Biochemist: A tyrosine on one helix of dephospho-CoA kinase sits amid the nonpolar side chains of a 93-residue minibinder. What surrounds it in this pair?

The target kinase: MIIGITGKNGSGKTEVANYLKLKGFEYISLSDILREEAKKRNIRENRENLRNLGNELRKKFGPGILAELALKKIKPDKNYCVDSIRNPNEIAELRKIKNFLLIGIKAKIELRYKRVLDRGRIGDNISFEKFKELEEKENSKEEEKQQLDKCLKIADKIIENNGTIEELHRKIDKILSSLT

The starting binder: SNNMSADEAQMAAEDFVDDLEEVIEDLIAEPEFKNYSSQQQSVARRALRRIRRVKREGVTWKSYQNLRALGKAVFSAIFEGGSVAPAEALLAQ

Predicted starting complex, target first:
Amino acid sequence: MIIGITGKNGSGKTEVANYLKLKGFEYISLSDILREEAKKRNIRENRENLRNLGNELRKKFGPGILAELALKKIKPDKNYCVDSIRNPNEIAELRKIKNFLLIGIKAKIELRYKRVLDRGRIGDNISFEKFKELEEKENSKEEEKQQLDKCLKIADKIIENNGTIEELHRKIDKILSSLT
Amino acid sequence: SNNMSADEAQMAAEDFVDDLEEVIEDLIAEPEFKNYSSQQQSVARRALRRIRRVKREGVTWKSYQNLRALGKAVFSAIFEGGSVAPAEALLAQ
């Protein structure tokens, strides 16, 4: 069984992934697949280089290439949670597996905003010398946002994560119990 | 002791700035946003413009810290019954 997870920042994807791990799912992140490719190619793992590599791979091998590479890591007797799904073509590749389910995770804007602020505590723990002003870059982030919205629209199940962690776990358990 | 590389710190700061931009954009897009005071709406929109300027210029330690403080001030003004004055003061800088 492969469960894909998608959602906007602050929606609670990490909590869903962690609970699936407790339920015995293996974990694959498409972002980590990209970092592995960068390492094989001796590419420095900064934001610009990873974006450029991802774009190069998608142009050369197709827009679902990271999902295709992730599928090569799948063992038939194990269950997997696939994280960092960012475009519908990755979903199309994962859906070639008969037992694939896409879960979209949503939360109220106040909860997402608070969670983003809570994760932004870098400045409390980083020395000034380690934080460098290295580059400025223009990005075409609008296409990325549109692709994420499309992923949520084609999800097989939606979890509204506006309550307690126990409520979230019950929603996950209900989905898992509905699978044959 | 080695906590985080300079590249990891830069990426984490850039990720925070992107995440803050996203949640403020989504806040402004909410149907209920028009029900906030004009002052509350103003500081949220001005914060978004500041975030976009920082992204164009490049995220620095100083700009990251300023945006973190601004994000908190806007959250307090919108969701916690706080005054807009702290956000306005940060935007005046």
């Amino acid at each position: 069984m492969i469960i894909g997870i998608t959602g906007k920042n602050g929606s609670g994807k990490t909590e869903v992934a962690n609970y699936l791990k407790l339920k015995g799912f293996e974990y694959i992140s498409l972002s980590d697949i990209l970092r592995e490719e960068a390492k094989k190619r001796n590419i420095r793992e900064n934001r610009e280089n990873l974006r450029n590599l991802g774009n190069e791979l998608r142009k050369k091998f197709g827009p679902g290439i990271l999902a295709e590479l992730a599928l090569k890591k799948i063992k038939p007797d194990k269950n997997y949670c696939v994280d960092s799904i960012r475009n519908p073509n990755e979903i199309a590749e994962l859906r070639k597996i008969k037992n694939f389910l896409l879960i979209g995770i949503k939360a109220k804007i106040e909860l997402r905003y608070k969670r983003v602020l809570d994760r932004g505590r870098i400045g409390d723990n980083i020395s000034f010398e380690k934080f460098k002003e290295l580059e400025e870059k223009e990005n075409s982030k609008e296409e990325e946002k549109q692709q994420l919205d499309k992923c949520l629209k084609i999800a097989d199940k939606i979890i509204e994560n506006n309550g307690t962690i126990e409520e979230l776990h019950r929603k996950i358990d209900k989905i898992l119990s509905s699978l044959t | 002791s080695n906590n985080m590389s300079a590249d990891e710190a830069q990426m984490a700061a850039e990720d925070f700035v992107d995440d803050l931009e996203e949640v403020i954009e989504d806040l402004i897009a909410e149907p209920e946003f028009k029900n906030y005071s004009s002052q509350q709406q103003s500081v949220a929109r001005r914060a978004l413009r500041r975030i976009r300027r920082v992204k164009r210029e490049g995220v620095t330690w100083k700009s990251y810290q300023n945006l973190r403080a601004l994000g908190k001030a806007v959250f307090s003004a919108i969701f916690e019954g706080g005054s807009v004055a702290p956000a306005e003061a940060l935007l005046a800088q």

Structural biologist: Every structure and outcome here is a prediction, not a measurement. That tyrosine, target Tyr113, meets binder helices 1 and 4. Acidic side chains on helix 1 also face the target's lysines and arginines.

Biochemist: Tell me if mutating binder Asp26 to Leu and Glu30 to Val compromises binding.

Structural biologist: Asp26 forms salt bridges with target Lys8 and Arg112, and Glu30 rests against target Ile109. Yes, predicted binding is compromised. No reliable pose emerges. Losing the charge pairing is a plausible cause, but the mutations aren't separated.

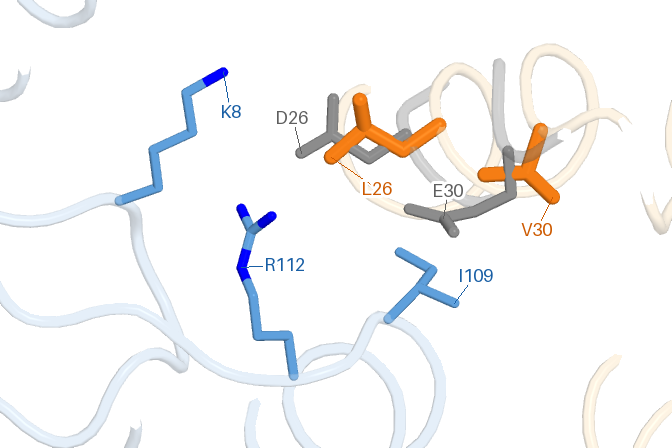
Asp26 to Leu and Glu30 to Val near target Lys8, Ile109 and Arg112, with old side chains gray, new ones orange and target residues blue. Only one of the repeated predictions is pictured each time, with dashes for its possible hydrogen bonds; the text goes by what most predictions agree on, which may be fewer bonds.

Biochemist: Does Asn2 to Asp improve complementarity?

Structural biologist: This loop residue only grazes target Lys130. No, modelled binding is essentially unchanged. Asp2 hydrogen-bonds to that lysine through its backbone, so the side chain probably matters little.

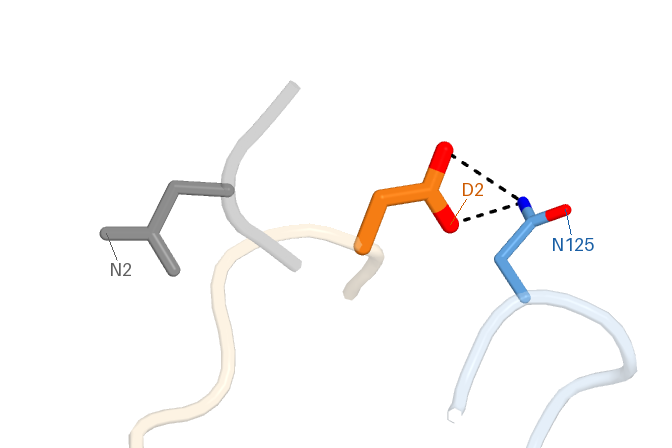
Asn2 to Asp near target Asn125, with the old binder laid onto the new pose.

Biochemist: Would Glu25 to His with Phe75 to Val make a stronger or weaker candidate?

Structural biologist: Glu25 pairs with target Lys145, while Phe75, on helix 4, lies across target Glu110, Tyr113, Lys114 and Leu117. Far weaker, the prediction suggests. The pose is too uncertain to interpret, and either mutation could be responsible.

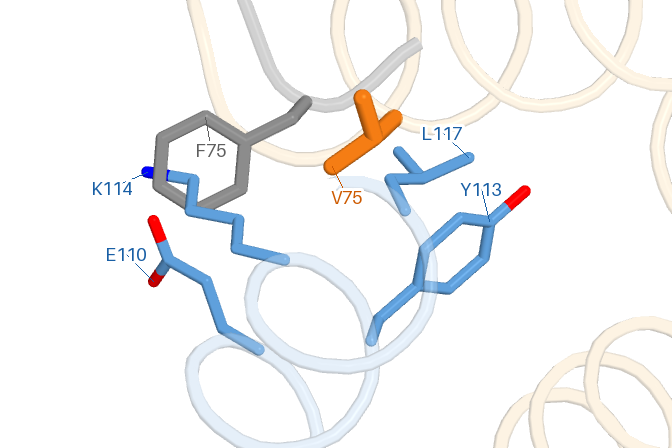
Phe75 to Val beside target Glu110, Tyr113, Lys114 and Leu117.

Biochemist: Does Leu20 to Ile lose or gain affinity?

Structural biologist: Leu20, on helix 1, touches target Tyr113. Neither gain nor loss is predicted. Isoleucine also reaches target Val116 and Leu117, but apparently either nonpolar side chain serves.

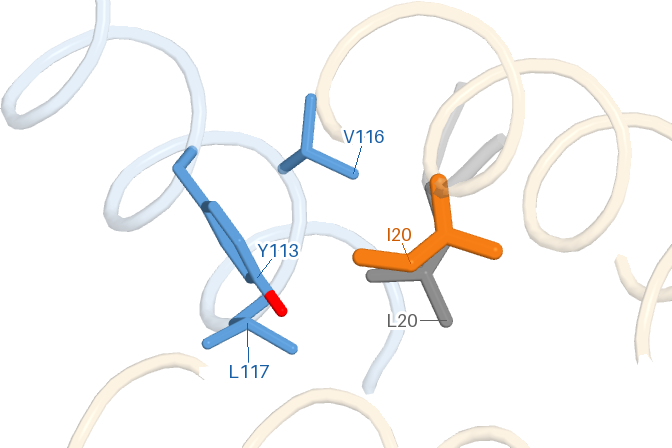
Leu20 to Ile with target Tyr113, Val116 and Leu117.

Biochemist: How do Met4 to Leu and Val23 to Ile look together?

Structural biologist: Met4's loop backbone hydrogen-bonds to target Lys130, and Val23 sits against target Arg112, Tyr113 and Val116. Unremarkable, with computed binding about the same. Leu4 loses that bond and skims target Ile126. Ile23 adds target Ile109, while binder Phe16 and Asp19 lose some packing, so the changes may cancel.

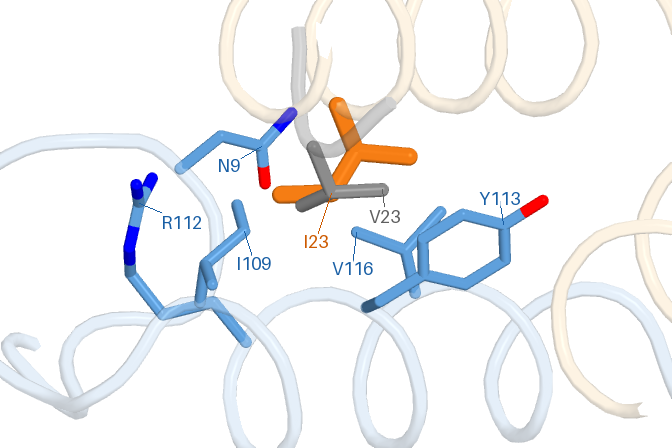
Val23 to Ile among target Ile109, Arg112, Tyr113 and Val116.

Biochemist: Identify the impact of Tyr64 to Ile on binding strength.

Structural biologist: Tyr64, on helix 4, touches target Ile122 and hydrogen-bonds to the backbone of target Gly120 and Gly123. Predicted strength is unaffected. Isoleucine keeps only the Ile122 contact, suggesting those bonds are dispensable.

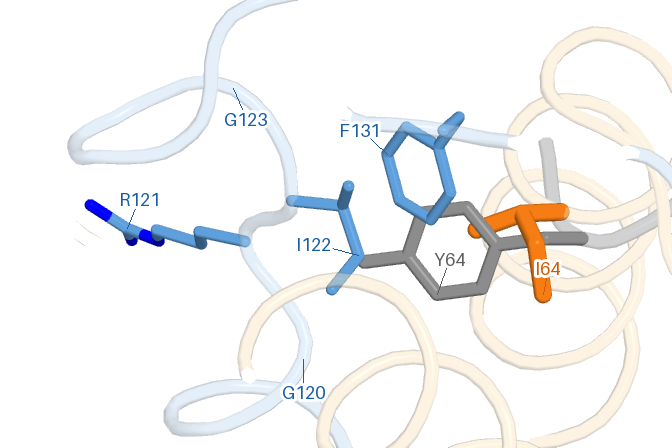
Tyr64 to Ile beside target Gly120, Ile122 and Gly123.

Biochemist: Tell me if Lys72 to Ile compromises binding.

Structural biologist: Lys72, also on helix 4, leans on target Leu117. No, modelled binding is intact. Isoleucine meets the same leucine, probably standing in for lysine's hydrocarbon stem.

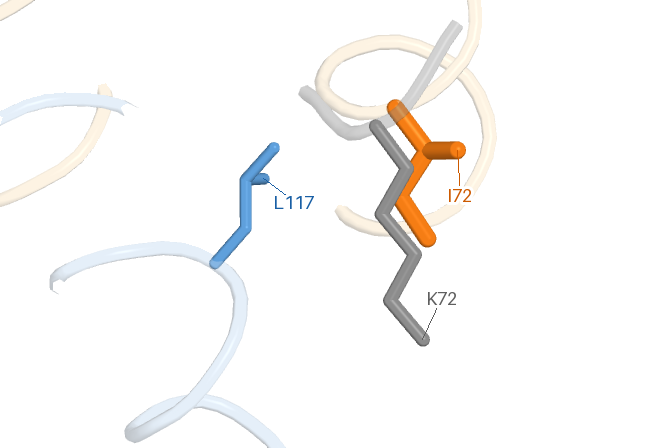
Lys72 to Ile next to target Leu117.

Biochemist: Does Glu14 to Asn improve the fit?

Structural biologist: Glu14, on helix 1, lies against target Arg47. No, predicted binding is unchanged. Asparagine makes no lasting target contact, so the glutamate seems to contribute little.

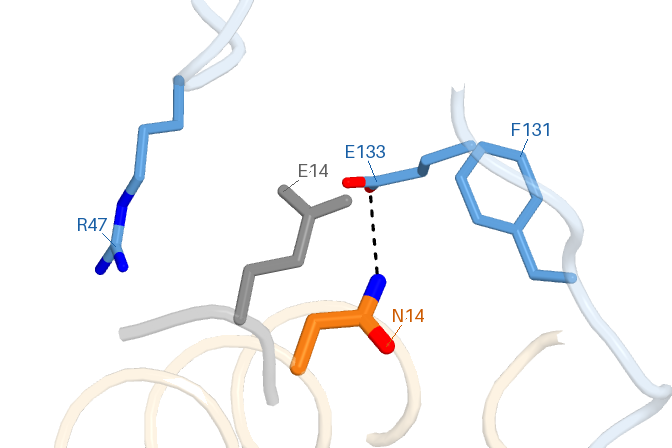
Glu14 to Asn with target Arg47, Phe131 and Glu133.

Biochemist: Is a candidate with Phe16 to Asn and Glu21 to Asp stronger or weaker?

Structural biologist: On helix 1, Phe16 contacts target Val116 and Gly120, and Glu21 pairs with target Lys141. Neither; it seems equivalent in the prediction. Asn16 touches target Arg121 and Asp21 pairs with target Lys145, perhaps compensating for the lost partners.

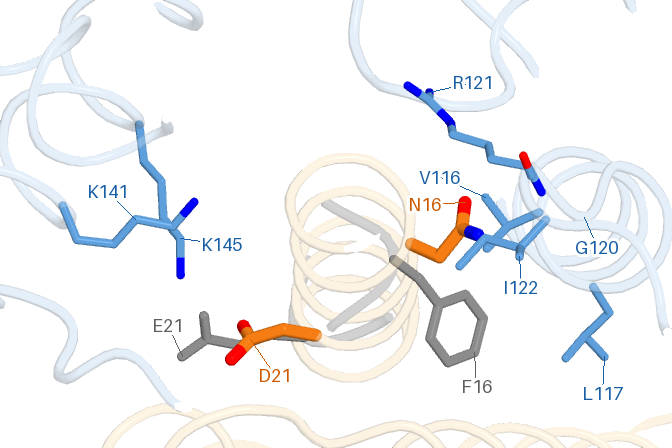
Phe16 to Asn and Glu21 to Asp with target Val116, Gly120, Arg121, Lys141 and Lys145.

Biochemist: Does Met4 to Leu with Trp61 to Tyr lose or gain affinity against the best design so far, still the starting one?

Structural biologist: Met4 has its backbone bond to target Lys130, and Trp61, on helix 4, nestles against target Ile126, Phe128 and Phe131. It gains predicted affinity, and both mutations carry forward. Leu4 meets target Ile126. Tyr61 keeps both phenylalanines and hydrogen-bonds to the backbone of target Gly123. A ring bearing a hydroxyl may suit this loop, though neither mutation is tested alone.

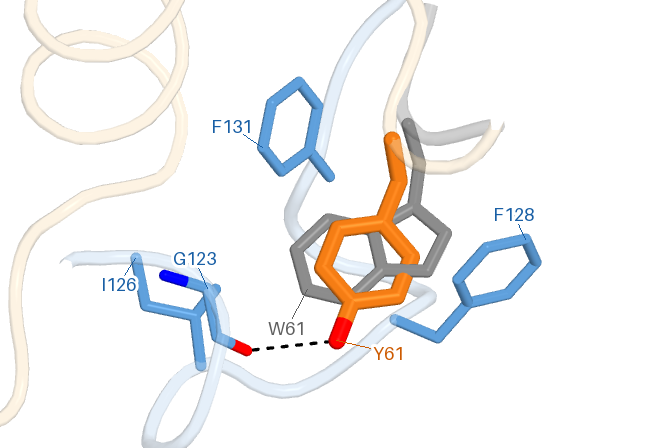
Trp61 to Tyr among target Gly123, Ile126, Phe128 and Phe131.

Biochemist: How do Asp7 to Ser and Phe75 to Ile look for binding?

Structural biologist: Asp7, on helix 1, pairs with target Arg44, and Phe75 covers the patch around target Tyr113. Poor; computed binding deteriorates sharply, leaving no dependable pose. The lost salt bridge could matter, as could placing a beta-branched residue, which forks near the backbone, in helix 4.

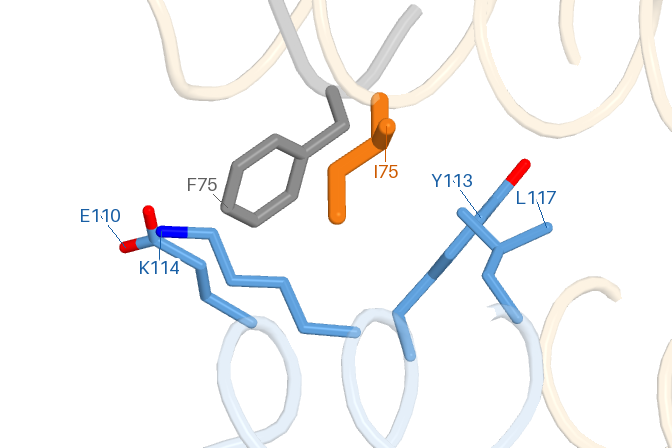
Phe75 to Ile beside target Glu110, Tyr113, Lys114 and Leu117.

Biochemist: What is the impact of Val23 to Ile alone?

Structural biologist: Val23 now touches target Ile109, Arg112 and Tyr113. Expected binding strength is unaffected. Isoleucine adds target Val116, but binder Leu20 loses target Tyr113, so packing seems merely redistributed.

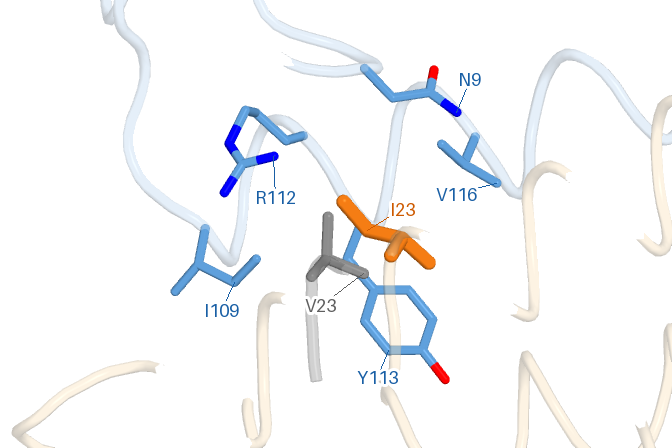
Val23 to Ile with target Ile109, Arg112, Tyr113 and Val116.

Biochemist: Tell me if Asp26 to Trp compromises binding.

Structural biologist: In the best design so far, Asp26 forms salt bridges with target Lys8, Arg112 and Lys145. Yes, predicted binding suffers. Tryptophan lies against target Lys8, Lys145 and Asp149, the pose shifts, and binder Glu22 loses its bridge to target Arg112. Together with the Leu26 candidate, this suggests the basic cluster prefers a small acid.

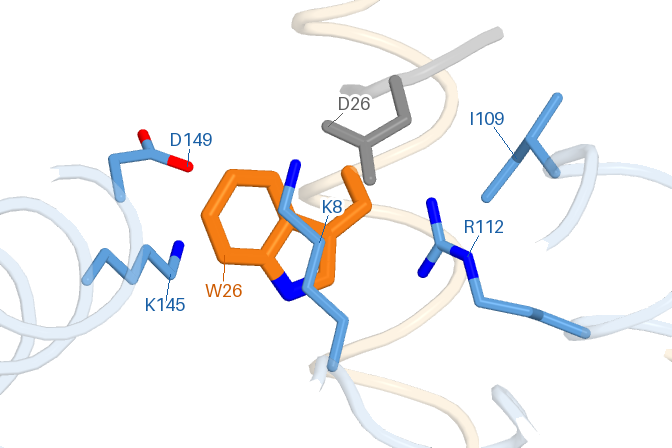
Asp26 to Trp among target Lys8, Arg112, Lys145 and Asp149.

Biochemist: Does Glu22 to Ser improve complementarity?

Structural biologist: Glu22, a helical turn from Asp26, hydrogen-bonds to target Asn9 and pairs with target Arg112. No, modelled binding stays level. Serine hardly reaches either, so these polar contacts appear optional.

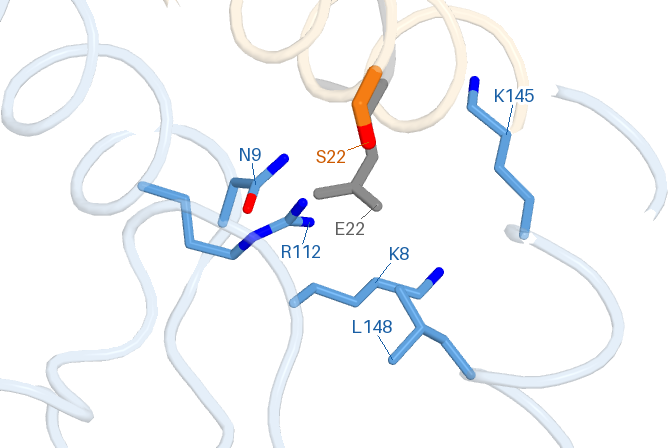
Glu22 to Ser near target Lys8, Asn9 and Arg112.

Biochemist: Would Phe75 to Gly be a stronger or weaker candidate?

Structural biologist: Phe75 still spans target Glu110, Tyr113, Lys114 and Leu117. Neither; it is predicted to be about equivalent. Glycine's backbone hydrogen-bonds to target Tyr113, and binder Phe79 picks up target Ile109. Losing the ring therefore seems insufficient to explain the Val75 and Ile75 candidates; branching or their accompanying mutations might.

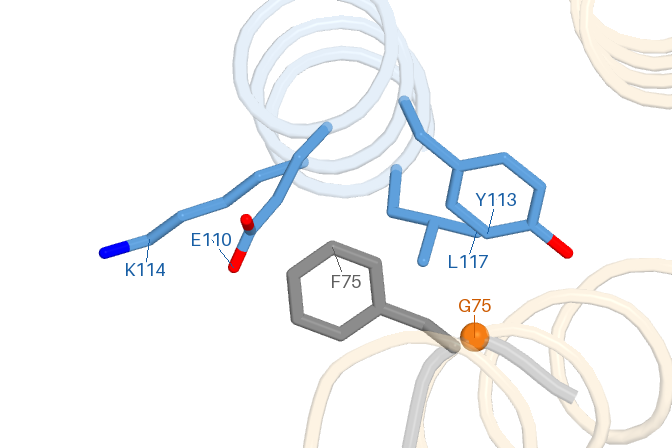
Phe75 to Gly beside target Glu110, Tyr113, Lys114 and Leu117.

Biochemist: Does Arg68 to Phe lose or gain affinity?

Structural biologist: Arg68, on helix 4, hydrogen-bonds to the backbone of target Gly120 and lies against target Arg121, another positive charge. It gains computed affinity and carries forward. Phenylalanine settles against target Leu117, Gly120 and Arg121, probably trading repulsion for nonpolar packing, although binder Lys72 now sits near that arginine.

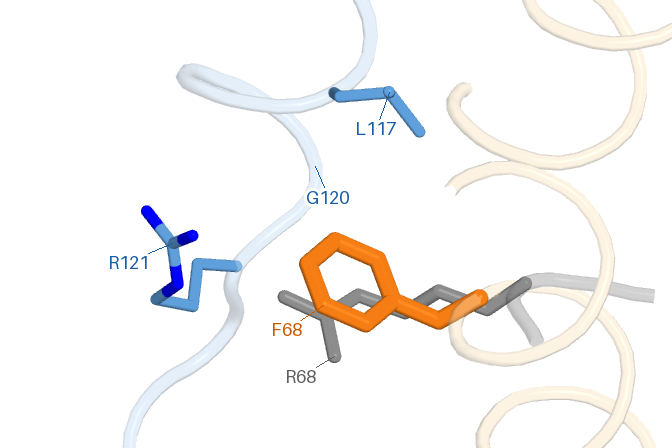
Arg68 to Phe with target Leu117, Gly120 and Arg121.

Biochemist: How does Leu27 to Glu look?

Structural biologist: Leu27, on helix 1, rests on target Tyr113. Poor; predicted binding deteriorates. Glutamate leaves the tyrosine for target Ile109, and a charge is likely costly on this nonpolar patch.

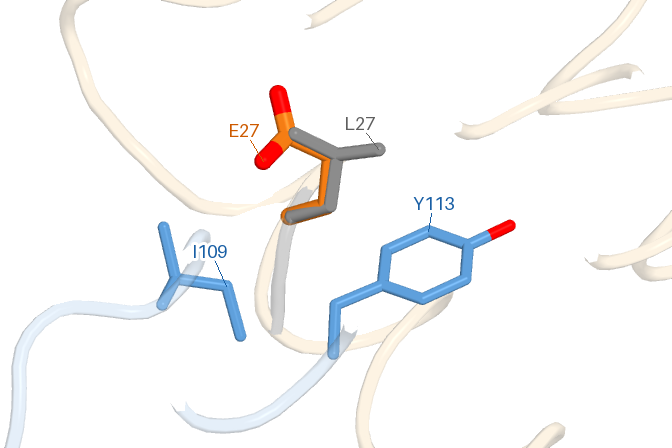
Leu27 to Glu near target Ile109 and Tyr113.

Biochemist: Identify the impact of Glu14 to Tyr.

Structural biologist: Glu14 touches target Arg47 and hydrogen-bonds to it through the binder's backbone. Predicted binding strength increases greatly, and the mutation is kept. Tyrosine contacts target Arg47, Phe131 and Glu133, hydrogen-bonding to that glutamate. Binder Gln10, Glu57 and Val59 also gain hydrogen bonds to target Glu129, Lys130 and Phe131, respectively. Since asparagine here makes little difference, the benefit probably comes from reaching this loop rather than from removing a charge.

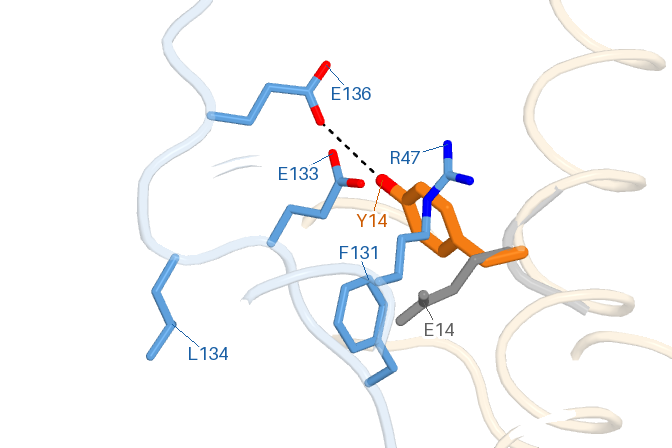
Glu14 to Tyr among target Arg47, Phe131 and Glu133.

Biochemist: Which design is best overall?

Structural biologist: The one combining Met4 to Leu, Glu14 to Tyr, Trp61 to Tyr and Arg68 to Phe. It is predicted to bind far better than the start, with a confidently modelled interface.

Its sequence: SNNLSADEAQMAAYDFVDDLEEVIEDLIAEPEFKNYSSQQQSVARRALRRIRRVKREGVTYKSYQNLFALGKAVFSAIFEGGSVAPAEALLAQ

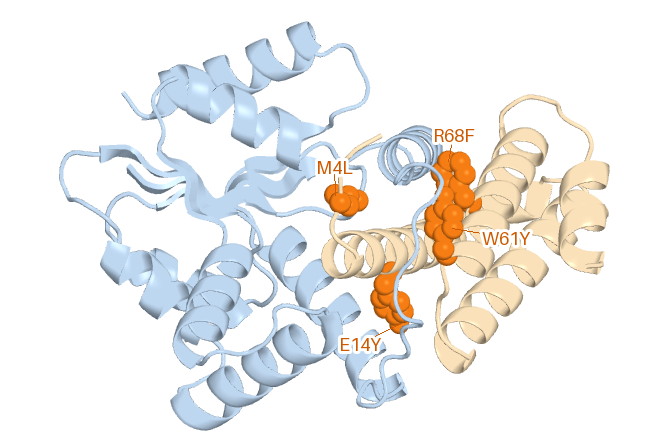
The whole final complex, with the target pale blue, the binder pale orange and side chains that differ from the start as orange spheres.

Biochemist: So what does this target want from a binder?

Structural biologist: The predictions favor aromatic side chains facing the target's stretch from Gly120 to Glu133: tyrosine at binder position 14, phenylalanine at 68, and tyrosine at 61, supported only together with leucine at 4. They also favor binder Asp26 at the basic cluster and nonpolar Leu27 against target Tyr113. Binder positions 20, 22, 23, 64 and 72 tolerate the substitutions tried, so extra contacts alone promise little.

They argue against a hydrophobic residue at binder position 26, an acid at 27 and probably a positive charge at 68. Position 75 accepts glycine, but valine and isoleucine there deserve caution, as does removing the acids at 7 and 25, because those effects remain entangled.